Interviewer: The target is a SprT-like domain-containing protein from Maribacter sp.: MKKKKIDIPIYGGDLTIYHSKTLKYVRKKHKLVSTNGFDAITFRTYAKNGYARYYLAFKKDVDAGIIAHEALHIVSFIFQDYKIKFQLKNDEPQCYLLEWIVKQVHEFIDEK

The starting nanobody, numbered sequentially along its chain, is: QVQLQESGGGLVQAGGSLRLSCAASGRTFSDYAMGWFRQAPGKEREFVATISSFNGEPYYTDSVKGRFTISRDNAKNTVYLQMNSLKPDDTAVYYCAADDAPNVISLDPSGFMYWGQGTQVTVSS

Modelled complex:
Amino acid sequence: MKKKKIDIPIYGGDLTIYHSKTLKYVRKKHKLVSTNGFDAITFRTYAKNGYARYYLAFKKDVDAGIIAHEALHIVSFIFQDYKIKFQLKNDEPQCYLLEWIVKQVHEFIDEK
Amino acid sequence: QVQLQESGGGLVQAGGSLRLSCAASGRTFSDYAMGWFRQAPGKEREFVATISSFNGEPYYTDSVKGRFTISRDNAKNTVYLQMNSLKPDDTAVYYCAADDAPNVISLDPSGFMYWGQGTQVTVSS
């Protein structure tokens, strides 16, 4: 099992990425129950002062489609927490944030 | 954004029953996982029960299994906690909580975004 913690640019908070053969450790560590988290888990926690921590956890053989799917949940969480609306006519802020998250996940998964 | 209001607390003798209600205001109640937590004097807030948004599955802390039942009524934007066979150790302020987690449910207070003000439950011996 490996993990990486990254500060989120512009908005705030941090992102922790887990990559492991199973998601059992992540579920136990974070006191999670799940009905369909077989390949990936996305969640968040809040410190007492309101500081947000975001989490992505992937199994070893996860594909690009699953990575993009879970990364979009993180974008949605960040925009909710920072009260930013998704805009259909000006979508570059969510597109850039999504691109950044996906790049961080791929770089991490590809590390030796 | 959601606002939560608990009701139904009070004083009851051991062995008795109470039903707590949590009314949610705002949009999208059906999208939220709902939970009950409690805090006894001098203790940290602890998990009691939660009910998922995506399948209605309940989860309970061990000390209340078989005695407490969580349920939700999406038409009324309300979650309930039926508390039976109450014990003095159940004495606490009970808090309603909500979170819109996509595919997991947290059993920890740090995983819930929205909180009510709490309702006092006192169980006398």

Designer: All structures and outcomes here are computed predictions, untested by experiment.

Interviewer: What happens to binding with Phe54Glu/Asp100Ser/Ser110Trp?

Designer: It's predicted to weaken. In the parent, CDR3's Asp100 forms a salt bridge with target Arg44 and a hydrogen bond with Gln80, while binder Ser110 pairs backbones with target Tyr46. CDR2's Phe54 only grazes the target. Serine cannot keep that salt bridge, but the candidate has no reliable pose to show which mutation matters.

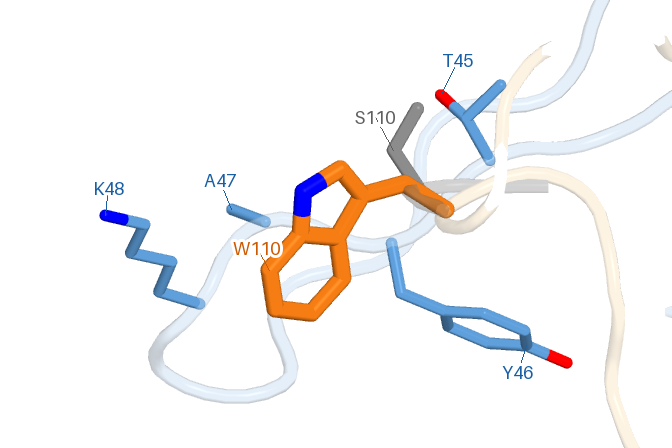
Ser110Trp near target Thr45 and Tyr46, with the old side chain gray, the new one orange and target residues blue. Only one of the repeated predictions is pictured each time, with dashes for its possible hydrogen bonds; some don't hold up in repeat predictions, and the text doesn't count them.

Interviewer: My colleague thinks Asn55Gly/Ser106Thr/Ser110Asp binds more poorly than the parent. Is that so?

Designer: The prediction agrees. Binder Asn55 and Ser106 only brush the target, so Ser110 is the best-anchored position changed. With no dependable pose, though, the cause stays open.

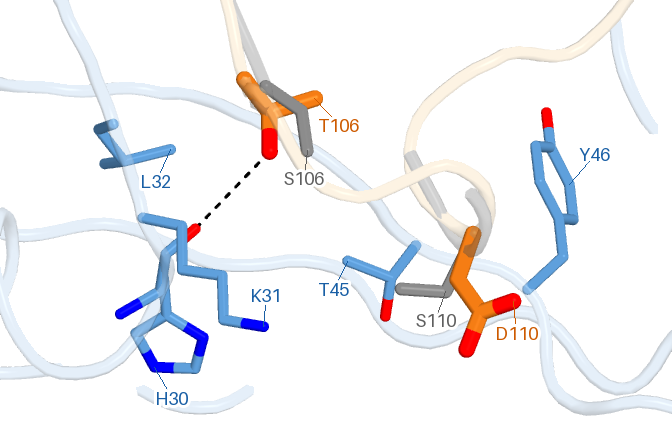
Ser106Thr and Ser110Asp with target His30, Lys31, Leu32, Thr45 and Tyr46.

Interviewer: Is Val104Leu/Ile105Leu/Gly111Ser predicted to strengthen or weaken binding?

Designer: To weaken it greatly. Binder Val104 nestles among target strand residues Leu32, Ser34, Ile41 and Phe43, Ile105 pairs backbones with target Val33, and Gly111 skims target Arg44. Valine and isoleucine branch near the backbone and favor extended conformations, so two leucines may fit poorly here. No credible pose emerges to check that.

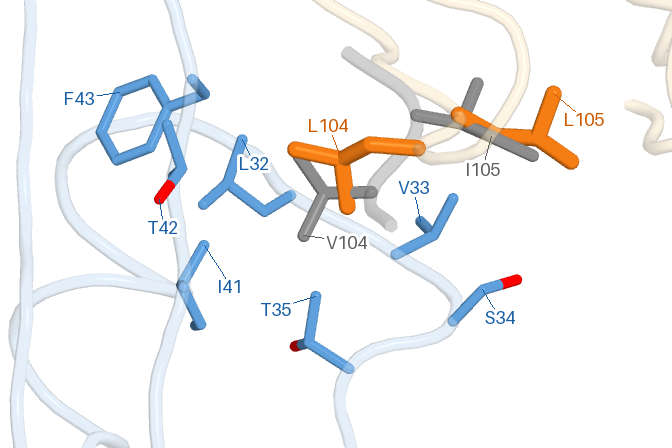
Val104Leu and Ile105Leu beside target Leu32, Val33, Ile41 and Phe43.

Interviewer: Would I regret ordering Val104Phe, binding-wise?

Designer: Probably; predicted binding falls, and no pose is convincing. Phenylalanine is still hydrophobic, so I infer that the ring is the wrong size or shape for valine's niche.

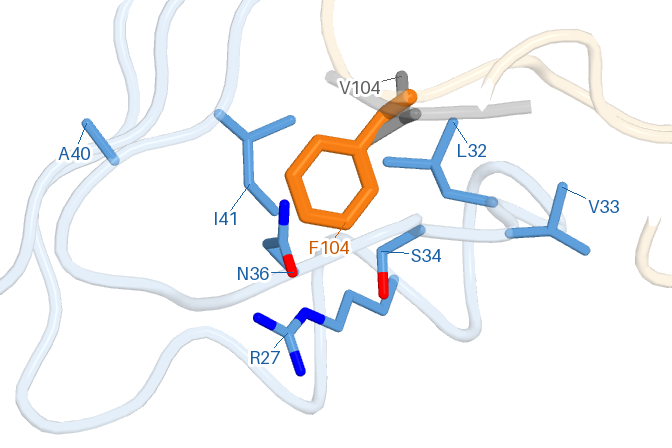
Val104Phe among target Leu32, Val33, Ser34 and Ile41.

Interviewer: What if we go with Glu57Ser/Asp99Asn/Ser106Gly?

Designer: Predicted binding gets weaker, with no settled pose. Binder Glu57 and Ser106 are peripheral and Asp99 has no stable target partner, so the parent's contacts don't explain it.

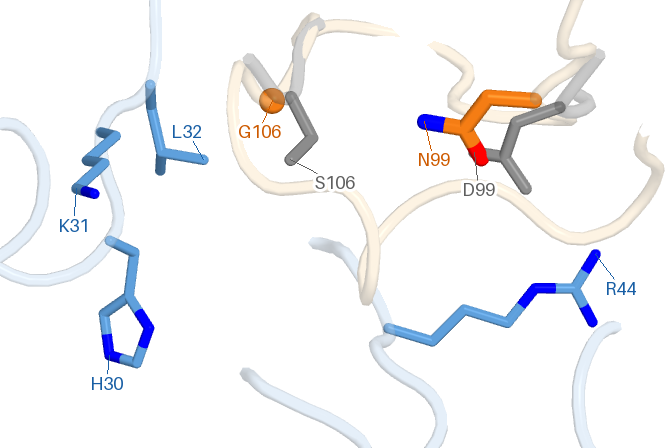
Ser106Gly and Asp99Asn with target His30, Lys31, Leu32 and Arg44.

Interviewer: Is my colleague right that Phe112Leu binds less well?

Designer: Yes, as modelled. Binder Phe112 makes no lasting target contact, yet the candidate lacks a trustworthy pose. Perhaps the ring supports CDR3's shape.

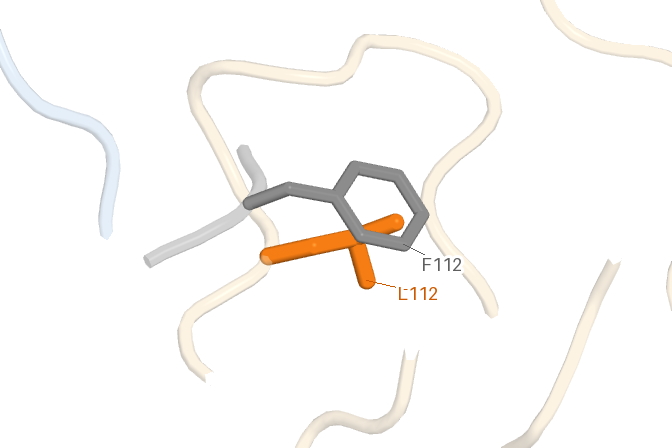
Phe112Leu, with no target residue close enough to draw.

Interviewer: Does Pro102Met strengthen or weaken predicted binding?

Designer: Neither; it stays about the same. Like proline, methionine rests against His73 and Phe77 on a target helix. Binder Asn103 gains a hydrogen bond to target Ala40's backbone, without evident benefit. We keep the starting design.

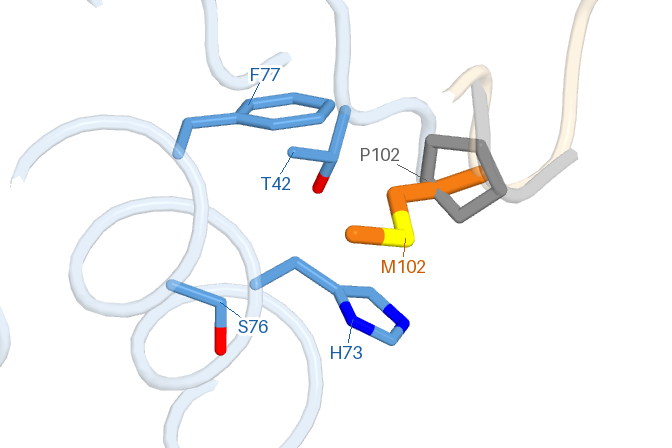
Pro102Met beside target His73 and Phe77.

Interviewer: Is Pro102Tyr an order I'd regret?

Designer: No, predicted binding improves, and this becomes the parent. Tyrosine meets the same target His73 and Phe77, while binder Asn103 now hydrogen-bonds to the backbones of target Ala40 and Thr42. Since methionine is neutral, removing proline seems insufficient. The tyrosine ring may suit those aromatic neighbors and help seat the loop.

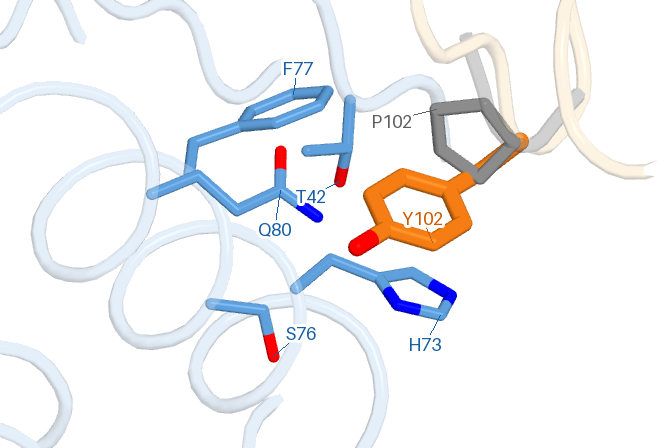
Pro102Tyr near target Thr42, His73 and Phe77.

Interviewer: What does Tyr102Val/Asp108Ala/Gly111Glu do to binding?

Designer: It's predicted to drop sharply. The candidate gives up the ring against the target helix and binder Asp108's salt bridge with target Lys31, and adds a side chain near target Arg44. Without a reliable pose, I can't separate those effects.

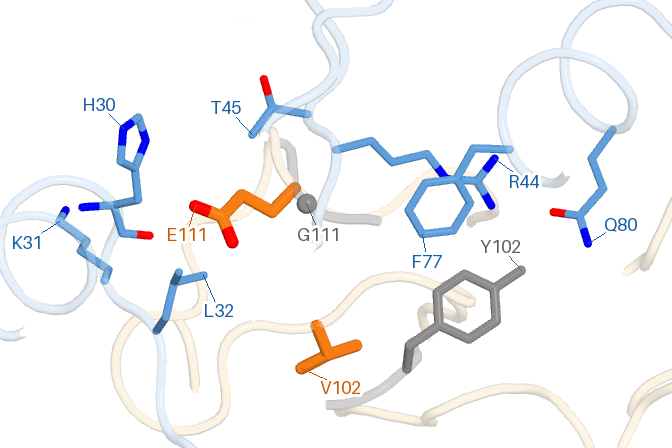
Tyr102Val and Gly111Glu overlaid on the parent's pose, with target Arg44, Thr45, Phe77 and Gln80.

Interviewer: My colleague expects poorer binding from Asp100Glu/Ser106Gln/Asp108Leu. Do you?

Designer: No, predicted binding is comparable. The salt bridges to target Arg44 and Lys31 from these positions go, as does binder Asn103's bond to target Thr42. However, Glu100 still reaches target Gln80, Leu108 leans on Lys31, and Gln106 lies against target Leu32 and Phe43 while hydrogen-bonding to Arg44's backbone. Gains may offset losses. The parent stays.

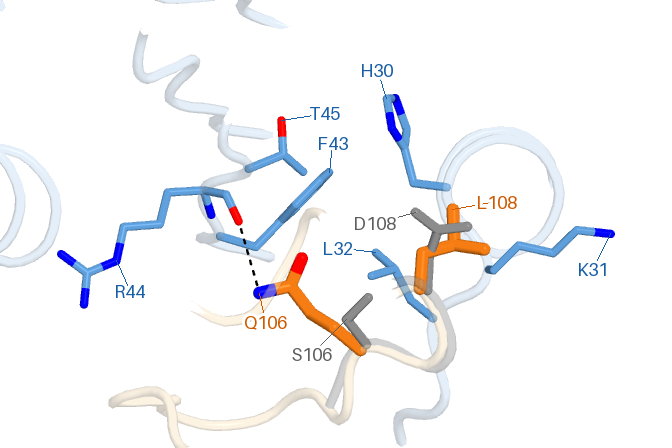
Ser106Gln and Asp108Leu with target Lys31, Leu32, Phe43 and Arg44.

Interviewer: Should Tyr59Asp/Val104Asn/Ile105Tyr strengthen or weaken binding?

Designer: The prediction is much weaker binding, with no credible pose. CDR2's Tyr59 normally covers target Val33, so both it and Val104 trade hydrophobic contact for a polar group that is costly to bury. Tyr105 also adds bulk at the backbone pairing. Any of these could contribute.

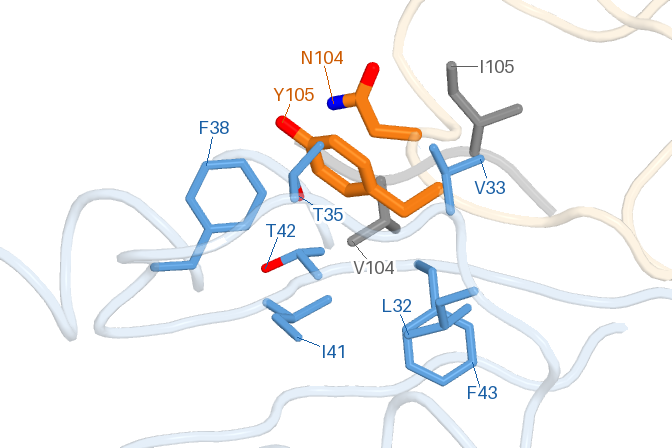
Ile105Tyr and Val104Asn near target Leu32, Val33, Ile41 and Phe43.

Interviewer: Would I be sorry to order Asp100Ser/Ile105Val/Leu107Phe?

Designer: Probably; modelled binding worsens. Binder Ser100 loses aspartate's bonds to target Arg44 and Gln80. Val105 and Phe107 keep their backbone bonds to target Val33 and Lys31, though position 107 shifts its side-chain contact from Val33 to Leu32. The lost polar bonds are a plausible cause, but aren't tested alone.

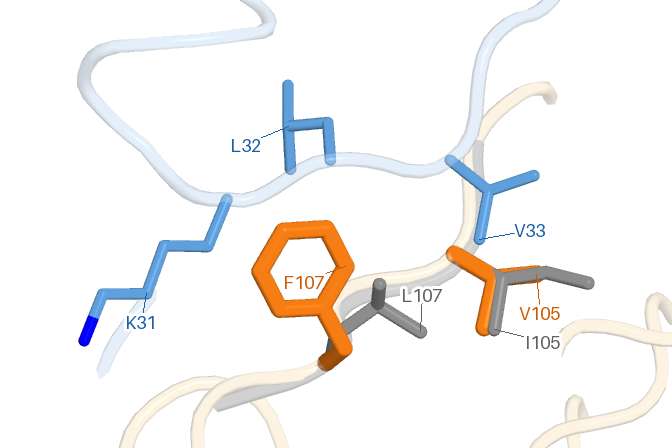
Leu107Phe and Ile105Val along target Lys31, Leu32 and Val33.

Interviewer: What happens with Asp99Gln/Ile105Val/Met113Arg?

Designer: Predicted binding improves, so all three carry forward. Binder Arg113 keeps methionine's contact with target Tyr46 and adds a salt bridge to Asp81, despite the like charge of target Arg44 nearby. Gln99 drops the bridge that Asp99 makes to Arg44 in this parent, and Val105 preserves the backbone pairing. Binder Asn103 and Ser106 gain hydrogen bonds to target Glu70 and the His30 backbone, respectively. No single mutation can take the credit.

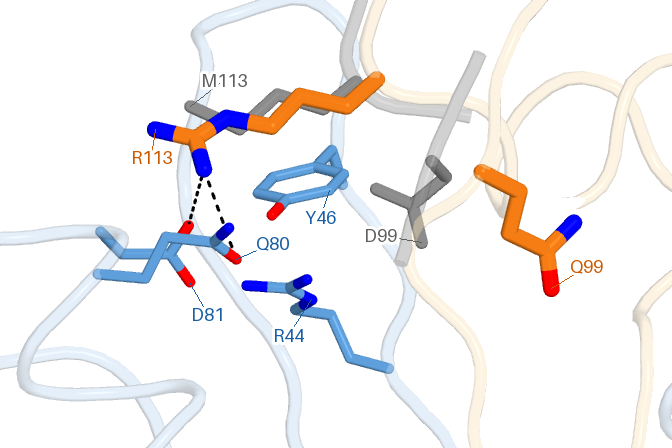
Met113Arg and Asp99Gln with target Arg44, Tyr46 and Asp81.

Interviewer: Does Tyr102Phe/Val104Ile/Ser110Asp bind more poorly, as my colleague suspects?

Designer: Yes, by the prediction. Binder Phe102 no longer holds target His73 and Phe77, Ile104 swaps target Ser34 and Phe43 for Thr35 and Phe38, and Asn103 loses its bonds to target Ala40, Thr42 and Glu70. Asp110 keeps the backbone pairing and adds contact with target Thr45. The loop's tip seems displaced, perhaps by the missing hydroxyl or the extra carbon at 104.

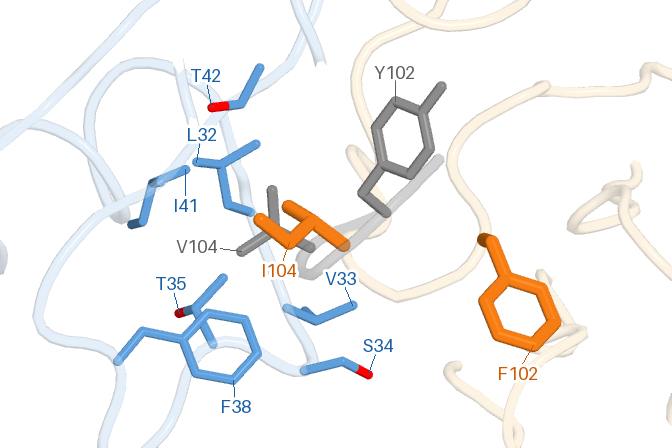
Val104Ile and Tyr102Phe with target Leu32, Thr35, Phe38 and Ile41.

Interviewer: Is Asn55Gly/Phe112Tyr/Arg113Gly expected to strengthen or weaken binding?

Designer: To strengthen it, making this the parent. Binder Gly113 gives up the bridge to target Asp81 but also removes a positive charge beside target Arg44. Gly113 and Tyr112 only graze target Tyr46, and Gly55 makes no stable contact. Binder Val104 trades target Ser34 for Val33, and Ser106 loses its bond to target His30. Less repulsion or a better loop shape might help, but the contacts don't settle it.

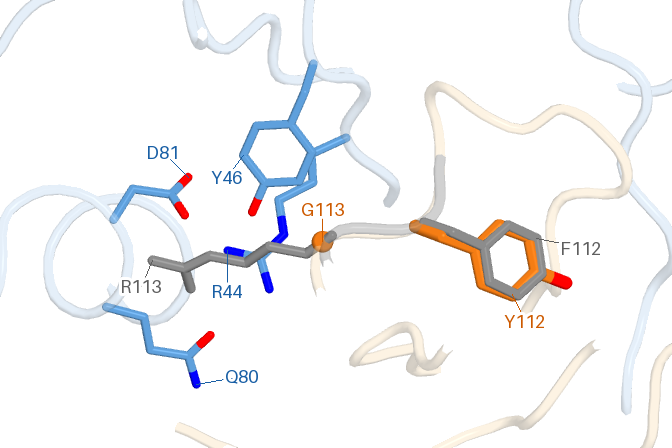
Arg113Gly and Phe112Tyr near target Arg44, Tyr46 and Asp81.

Interviewer: Would I regret ordering Asp100Gln/Asn103Tyr/Ser110His?

Designer: Probably; predicted binding declines. Binder Gln100 and His110 keep their bonds to target Gln80 and Tyr46. Tyr103 contacts target Phe38 and hydrogen-bonds to His73, replacing asparagine's bonds to Ala40, Thr42 and Glu70. Binder Val104 also loses target Val33 and Phe43, and Asp108 its salt bridge. I suspect the ring displaces the loop, though that mutation isn't isolated.

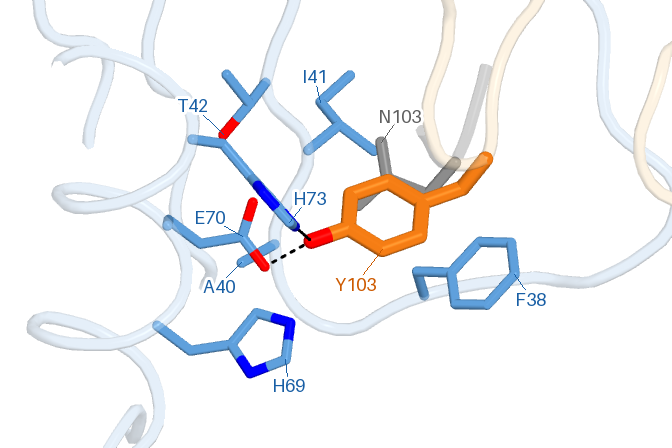
Asn103Tyr among target Phe38, Ala40, Thr42, Glu70 and His73.

Interviewer: Which design comes out best overall?

Designer: The one carrying Asn55Gly/Asp99Gln/Pro102Tyr/Ile105Val/Phe112Tyr/Met113Gly. Its predicted binding is far better than the start's, with moderate confidence in the interface.

Its sequence is: QVQLQESGGGLVQAGGSLRLSCAASGRTFSDYAMGWFRQAPGKEREFVATISSFGGEPYYTDSVKGRFTISRDNAKNTVYLQMNSLKPDDTAVYYCAAQDAYNVVSLDPSGYGYWGQGTQVTVSS

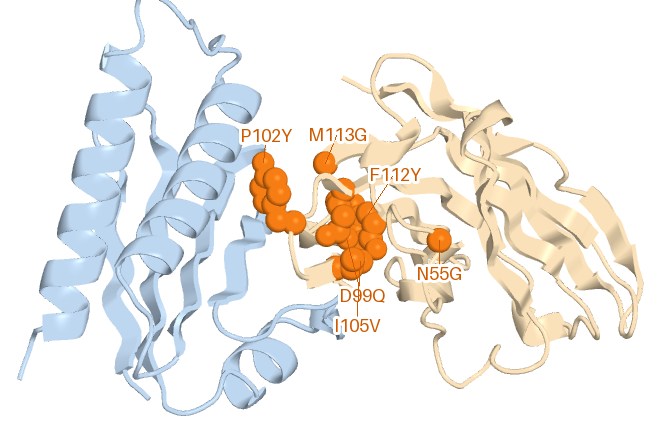
The final complex, target pale blue and binder pale orange, with side chains that differ from the start as orange spheres.

Interviewer: What does this target want from a binder?

Designer: The predictions favor a CDR3 whose backbone pairs with the target's: binder Val105 with Val33, Leu107 with Lys31, and Ser110 with Tyr46. They favor tyrosine at 102 against target His73 and Phe77, the only gain traced to one mutation. Next come asparagine's compact amide at 103, bonding to target Ala40, Thr42 and Glu70, and a small hydrophobic valine at 104 against target Leu32, Val33, Ile41 and Phe43.

Around that core, binder Tyr59 covers target Val33, position 100 offers a hydrogen bond to target Gln80, and Asp108 pairs with target Lys31, although individual salt bridges appear negotiable. The predictions argue against phenylalanine at 104 and leucine in place of the ring at 112. Other replacements of Val104, and those of Asn103 and Ser110, also fare worse, but only in combinations, so those warnings are less certain.